# Designing a nanobody against an HPr family protein

The target is an HPr family phosphocarrier protein from Bacillaceae. Its binding site spans several strands, the adjoining aspartate-rich loops and part of a helix.

Target sequence: MIIPFQFKEKDDVVKLNKIATNYSFDIWIHNDDQMVDAKTILALYTLPFNKELKLVFDNDVNSRLLVEEMRLFVKRRK

Starting nanobody (VHH): EVQVVESGGGLVQPGGSLRLSCAASGFSSSSRILIFGWYRQAPGNQHERVAIIALYGSTDYPDSVKGRFTISRDNAKNTGYLQMNSLKSEDTAVYYCATFIRLSPGYATRYWGQGTQVTVSS

Predicted starting complex, target first:
């Protein structure tokens, strides 16, 4: 599964990290140059703001809740 | 040692088709290729993303190739493919495969292939 999103402000990094840490499966963020673990908050601060990022994860069991949380996350940050 | 090797480039007329292959090897059985990506670079330009495919088949394409190019992967063979149809002269470039491989929990890194030339010329 690939979900596009952006960080608009610094609180977005903390919010995304909190979402990601609720899941046992791997959640990655990709921007062509980097592939960082969404559960490692320090790595998230290496990602650019106001540029498209991609959340990458297995669309296996229990990813449906993550998809809905990300839809709300993206909607509130537009 | 990790190796990424492209093949399938060549000379083709406008409107023609090519299929590129990207074979990855040299990593442990506990590793996984998270993303196969195809990128291209024409002289004087930066790399342009052409397609990516995630582990279970989700894809992303820029508008410049959407509908003409199709990325796929065979996880059993650790191989990615790029089917290029309706080729145009502006598709002329060196095409690079990049893989993002999970080497350990929470750690993934990118490996580039050497590139394969695609030339679309009448």
């Amino acid at each position: 599964m690939i979900i596009p999103f952006q960080f608009k402000e610094k609180d977005d990094v903390v919010k995304l990290n909190k979402i990601a840490t609720n899941y046992s499966f791997d959640i990655w963020i990709h921007n062509d140059d980097q592939m960082v673990d969404a559960k490692t908050i320090l790595a998230l601060y290496t990602l650019p703001f106001n540029k498209e990022l991609k959340l990458v994860f297995d669309n296996d069991v229990n990813s449906r809740l993550l998809v809905e949380e990300m839809r709300l996350f993206v909607k509130r940050r537009k | 040692e990790v190796q990424v090797v492209e093949s399938g480039g060549g000379l083709v007329q406008p409107g023609g088709s090519l299929r590129l292959s990207c074979a990855a090897s040299g990593f442990s059985s506990s590793s996984r290729i998270l993303i196969f990506g195809w990128y291209r670079q024409a002289p004087g330009n930066q790399h342009e993303r052409v397609a990516i495919i995630a582990l279970y088949g989700s894809t992303d394409y820029p508008d410049s190739v959407k509908g003409r190019f199709t990325i796929s992967r065979d996880n059993a063979k650790n191989t990615g493919y790029l089917q290029m149809n309706s080729l145009k002269s502006e598709d002329t470039a060196v095409y690079y495969c990049a893989t993002f491989i999970r080497l350990s929990p929470g750690y993934a890194t990118r490996y580039w292939g050497q590139g394969t030339q695609v030339t679309v010329s009448s």

All structures here are computer predictions, and every effect is calculated from the modelled interface rather than measured. Numbering is sequential along each chain and follows no antibody scheme. Each step edits the incumbent, the best nanobody so far.

## CDR3, CDR2 and the central strands

Step 1, G106M in CDR3, is predicted to tighten binding. Gly106 only grazes target Trp28 and Asp37, whereas Met106 rests on target Thr40 and forms a backbone hydrogen bond with Asp37. Binder Ala108 also pairs with the backbone of target Met35 while leaving Trp28, and binder Tyr107 reaches target Val36. The gain may come from this strand-like pairing. The edit is carried forward.

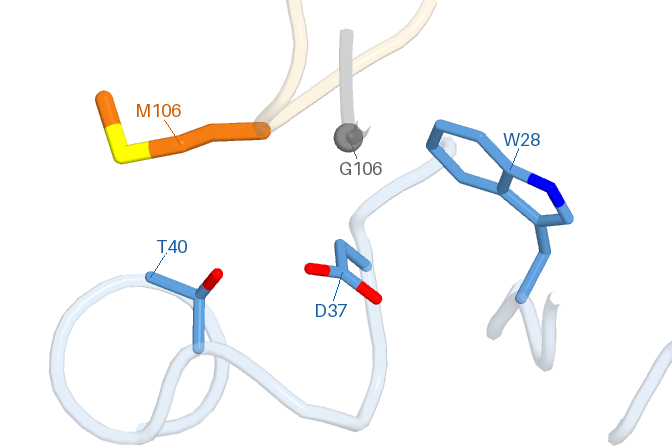
G106M beside target Trp28, Asp37 and Thr40, with the old residue gray, the new one orange and the target blue. In every panel, a dashed line is a polar contact in that particular model; the text follows the consensus of the predictions, so the two can differ.

Step 2, D60S with Y107L, is computed to be strongly unfavorable. Binder Asp60 has a salt bridge to target Lys54, which the short, neutral serine hardly reaches. Leu107 keeps the contact with target Val36, so the lost charge pair is the likelier cause.

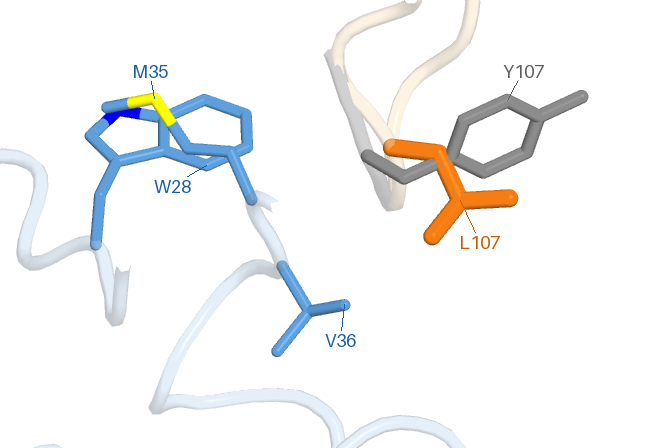
Y107L with target Trp28, Met35 and Val36.

Step 3 pairs I35L with A54D and is expected to enhance affinity. Leu35, like isoleucine, lies against target His30 and Met35. Asp54 settles onto target Ile2 and Val56, which alanine only brushes, and hydrogen-bonds to the backbone of target Met1. Binder Tyr56 also gains target Phe57. The contacts point to A54D, though it is not isolated, and both edits enter the incumbent.

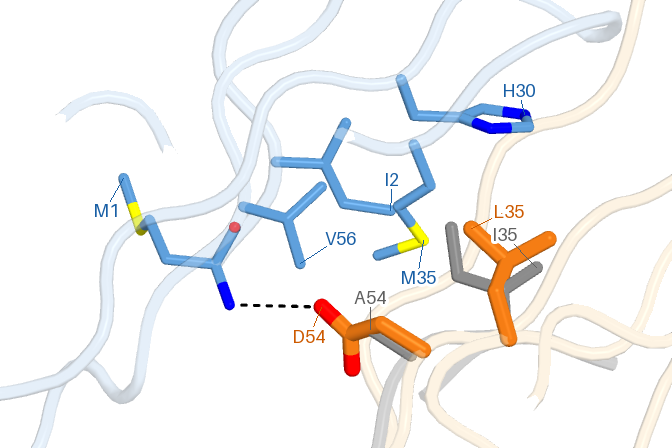
I35L and A54D with target Met1, Ile2, His30, Met35 and Val56.

In step 4, the variant with L35I, F100W and M106A is predicted to bind more tightly. Trp100 keeps phenylalanine's contacts with target His30, Asp33 and Met35, trades Gln34 for Asp32, and hydrogen-bonds to the Asp33 backbone. Its larger ring and NH donor plausibly suit this polar rim. The restored Ile35 has the same partners as leucine, and Ala106 retains methionine's contacts, suggesting that a long side chain is unnecessary there. Binder Ile52 gains target His30, and binder Tyr107 gains target Ala43. All three edits are kept.

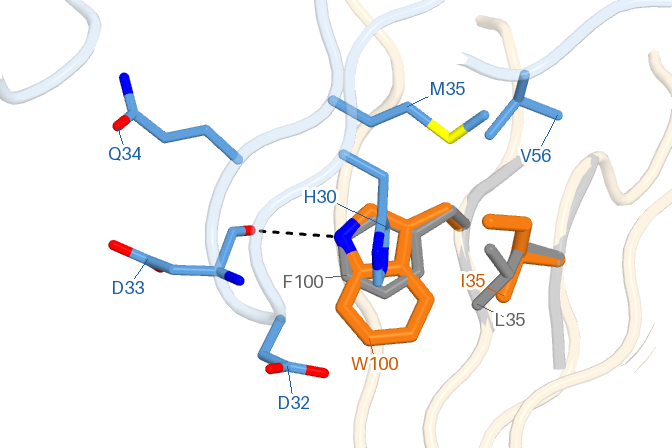
F100W and L35I with target His30, Asp32, Asp33, Gln34 and Met35.

Step 5, A108G, is predicted to be harmless but brings no gain, so alanine stays. Glycine preserves the backbone bond to target Met35 without nestling against it, and binder Ile52 leaves target His30. The methyl group apparently adds little.

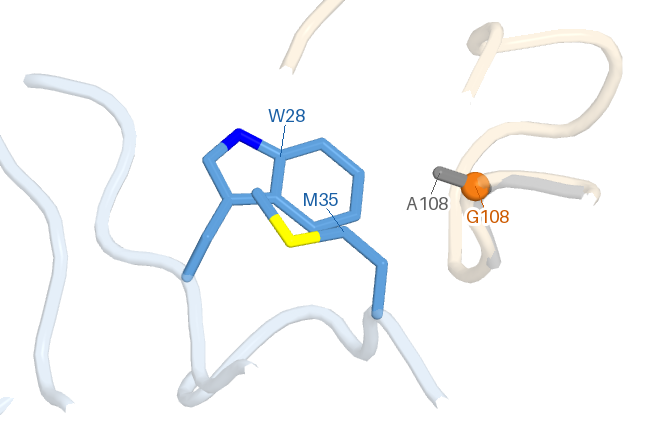
A108G beside target Trp28 and Met35.

Step 6, D60N, is expected to reduce affinity. Both side chains touch target Lys54, and the incumbent no longer shows a salt bridge there, so the contacts do not explain the drop. Since their shapes are similar, longer-range attraction to the lysine may be what is lost.

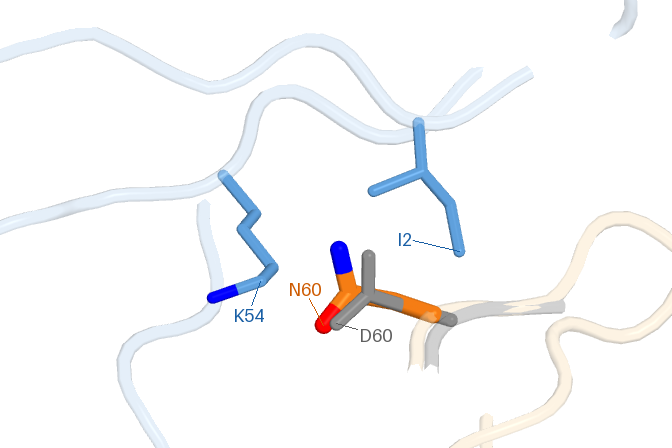
D60N beside target Ile2 and Lys54.

Step 7 combines D54I, Y56L and P105N and is computed to be unfavorable. Ile54 touches target Met1 but cannot replace aspartate's hydrogen bond, and Leu56 loses target Phe57. Asn105 remains peripheral. Binder Ile35 gains target Val56, while binder Trp100 stops leaning on target Asp33. The added nonpolar contact seems not to repay the losses.

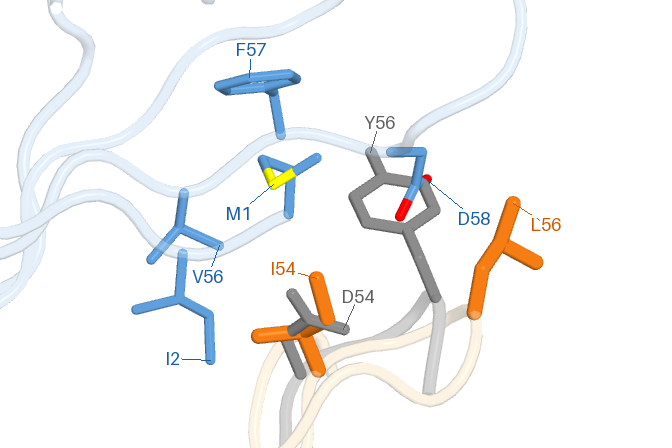
D54I and Y56L with target Met1, Ile2, Val56, Phe57 and Asp58.

## Around target His30 and Trp28

Step 8, I35H, makes the nanobody far less likely to bind, by the model. Ile35 sits against target His30 and Met35, and the variant cannot be placed reliably. A flat, polar ring may fit poorly where an aliphatic side chain serves.

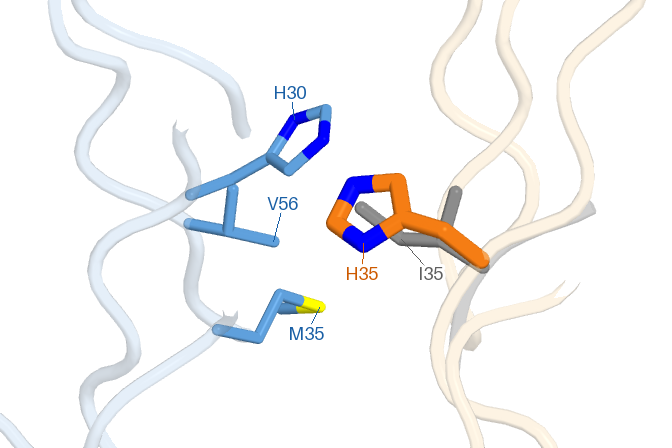
I35H with target His30, Met35 and Val56.

Step 9, with R102Y, P105K and Y107I, is predicted to be harmful. Tyr102 keeps target Trp28 but gives up arginine's salt bridge to target Asp26, which pairs with binder Arg32 instead. Lys105 scarcely meets the target, Ile107 retains tyrosine's partners, and binder Ile52 loses target His30. No single cause stands out.

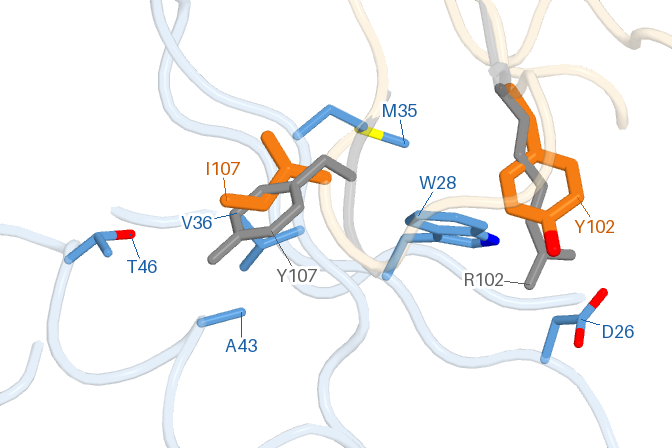
Y107I and R102Y with target Asp26, Trp28, Val36 and Ala43.

Step 10, W100Y with P105F, is expected to reduce affinity sharply. Tyr100 hydrogen-bonds to target His30 and the Asp32 backbone but loses tryptophan's hold on Asp33. Phe105 only skims target Asp37 and Thr40. The new bonds may be a poor substitute for the indole's fit, although losing proline could also loosen CDR3.

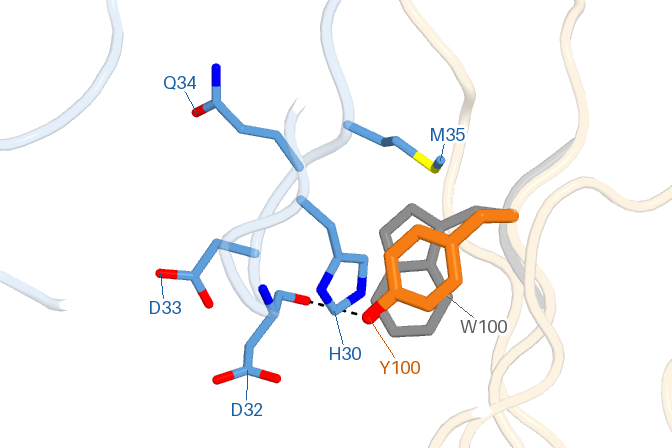
W100Y with target His30, Asp32, Asp33 and Met35.

In step 11, L34R, D60T and R110N give a design predicted to bind much more weakly, in a different orientation. Arg34 forms a salt bridge with target Asp26 and keeps Trp28, but loses leucine's contact with Met35. Thr60 lets go of target Lys54, and Asn110 loses both the bond to the target Asp32 backbone and the salt bridge to Asp33. The new charge pair apparently cannot compensate.

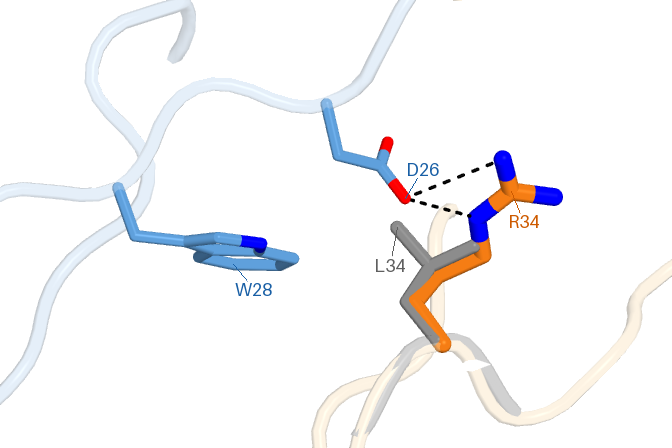
L34R with target Asp26 and Trp28, the old binder superimposed on the new pose.

Step 12, comprising I35S, W100L and S104V, is computed to be highly unfavorable, and no dependable complex emerges. Binder Ser104 has no stable contact to lose, but Ile35 and Trp100 both cover target His30 and Met35. Shrinking them together probably hollows out the interface.

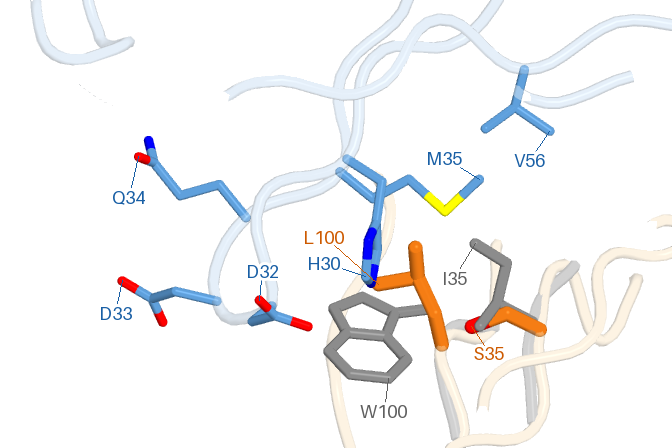
W100L and I35S near target His30, Asp33 and Met35, the variant superimposed on the incumbent's pose.

With L34T, Y56I and R110P, the step 13 variant is much less likely to bind, by the model, and its placement is uncertain. The edits remove leucine from target Trp28 and Met35, a ring from target Phe57 and Asp58, and a positive charge from target Asp33. Any of these losses could matter.

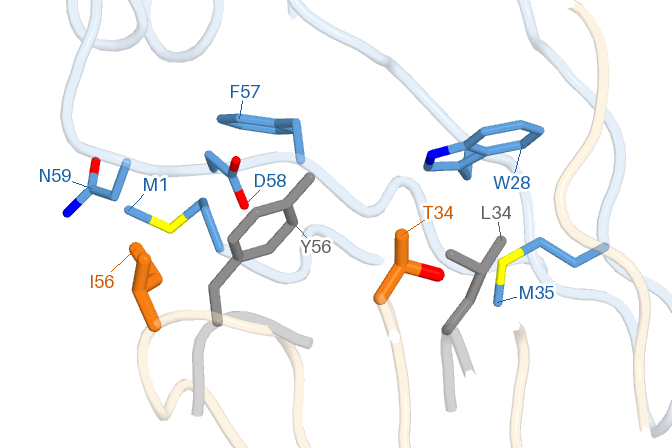
Y56I and L34T with target Trp28, Met35, Phe57 and Asp58.

## The CDR2 and CDR3 flanks

Step 14, Y56W with R110K, leaves predicted affinity about the same and is not adopted. Trp56 keeps target Phe57 and Asp58 and adds Val56. Lys110 still bonds to the target Asp32 backbone but lacks the salt bridge to Asp33. Both swaps may be tolerated, or their effects may cancel.

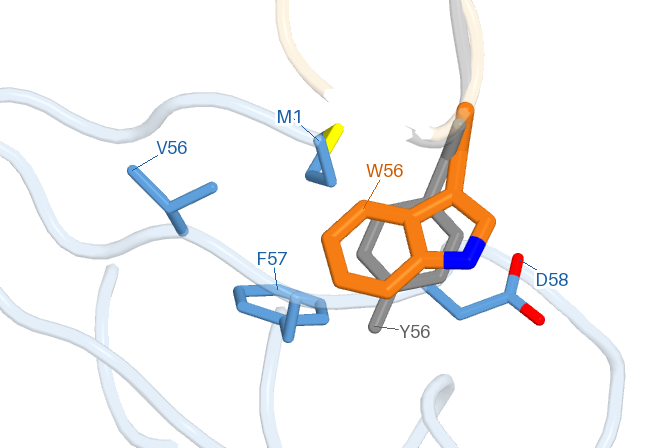
Y56W with target Val56, Phe57 and Asp58.

Step 15 brings I52T, A106N and Y107M and is predicted to be very harmful. There is no trustworthy structure to inspect. In the incumbent, Ile52 spans target Ile2, His30 and Lys54, a patch that the smaller, polar threonine may cover poorly. The CDR3 edits could also disturb the backbone pairing.

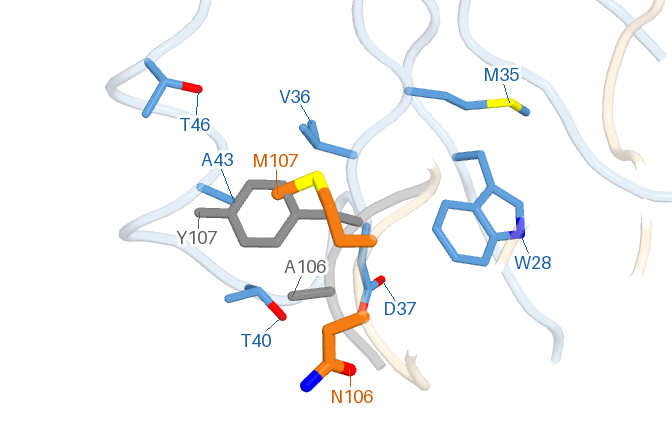
A106N and Y107M with target Val36, Asp37, Thr40 and Ala43.

Step 16, A106V with Y107R, is computed to be neutral, and the incumbent stands. Val106 keeps alanine's contacts. Arg107 still lies on target Val36, exchanging Ala43 for a hydrogen bond to Thr46. This edge appears to accept varied side chains.

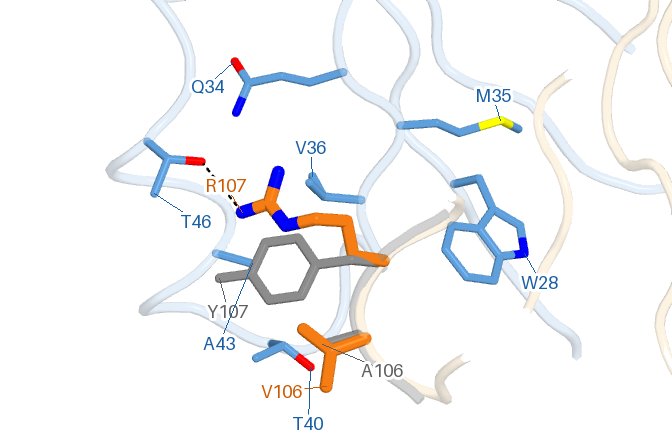
A106V and Y107R with target Val36, Thr40, Ala43 and Thr46.

Step 17, R102H with S104R, is expected to leave affinity essentially unchanged and is not kept. His102 stays on target Trp28 without the salt bridge to Asp26, Arg104 finds no lasting partner, and binder Ile52 loses target His30. That salt bridge seems dispensable, unless the relocated charge compensates at a distance.

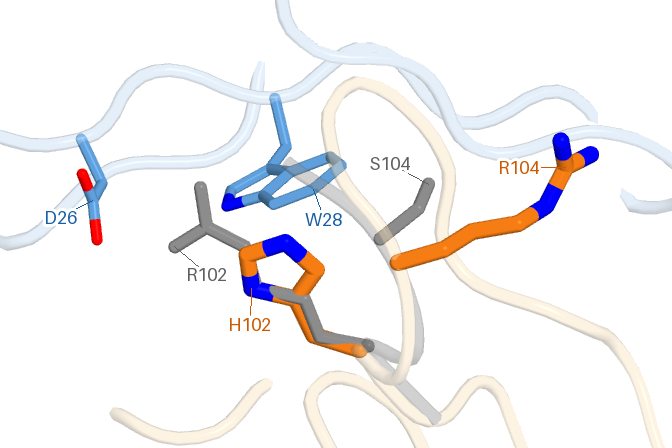
R102H and S104R with target Asp26 and Trp28.

Step 18, S58F, is predicted to weaken binding greatly, leaving no reliable binding mode. Binder Ser58 tucks against target Met1 and Ile2 and hydrogen-bonds to the Met1 backbone. Phenylalanine lacks the hydroxyl and probably crowds the target's N terminus.

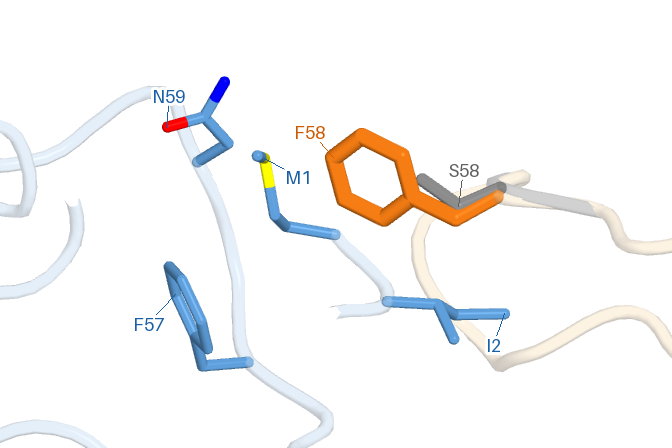
S58F near target Met1, Ile2 and Phe57, the variant superimposed on the incumbent's pose.

Step 19, Y56N with W100I, is computed to be strongly unfavorable, and the model cannot settle on a complex. The incumbent's rings cover target Phe57 and Asp58 on one side and His30, Asp32, Asp33 and Met35 on the other. Losing these broad surfaces is a likely cause, though their shares are unknown.

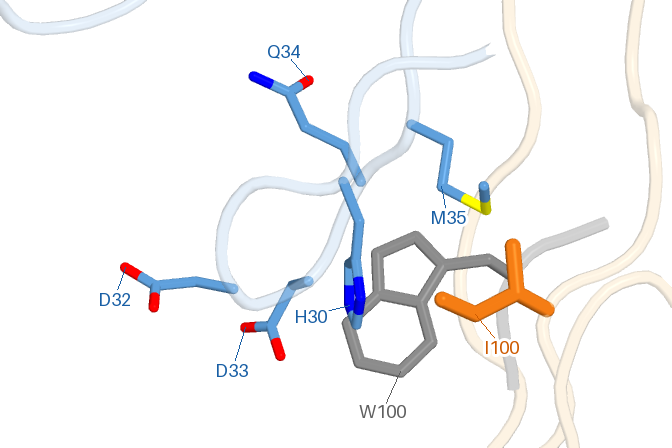
W100I with target His30, Asp32, Asp33 and Met35.

## The whole interface

The best design is the incumbent from step 4. It differs from the start by A54D, F100W and G106A, and is predicted to bind far more tightly, with a confidently modelled interface.

Final sequence: EVQVVESGGGLVQPGGSLRLSCAASGFSSSSRILIFGWYRQAPGNQHERVAIIDLYGSTDYPDSVKGRFTISRDNAKNTGYLQMNSLKSEDTAVYYCATWIRLSPAYATRYWGQGTQVTVSS

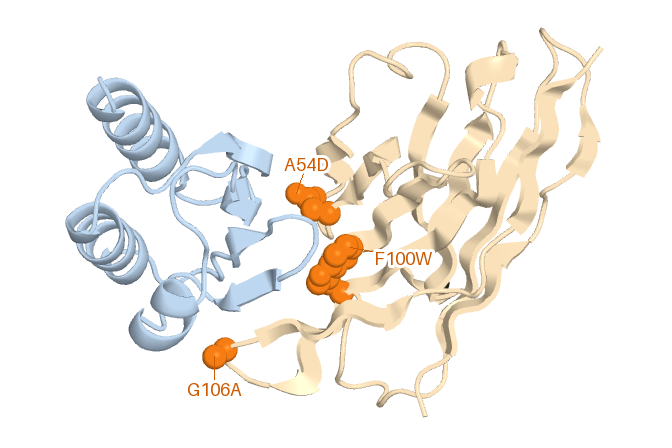
The final complex, with the target pale blue, the binder pale orange and side chains that differ from the start as orange spheres.

The predictions favor a hydrophobic center over target His30 and Met35, with isoleucine or leucine at binder position 35 and tryptophan at 100, flanked by Leu34 and Ile52. In CDR2 they favor small polar residues, Asp54 and Ser58, that bond to the target's N-terminal backbone, together with an aromatic ring at 56. Complementary charge also appears useful: aspartate at binder position 60 near target Lys54, and arginine or lysine at 110 beside target Asp32 and Asp33.

Binder positions 106 to 108 seem to contribute largely through backbone pairing and allow some side-chain variety. The clearest things to avoid are histidine at 35, a bulky ring at 58 and loss of the charge at 60. Smaller replacements for Trp100 and nonaromatic residues at 56 also fare poorly in the predictions, though that evidence comes only from combined edits.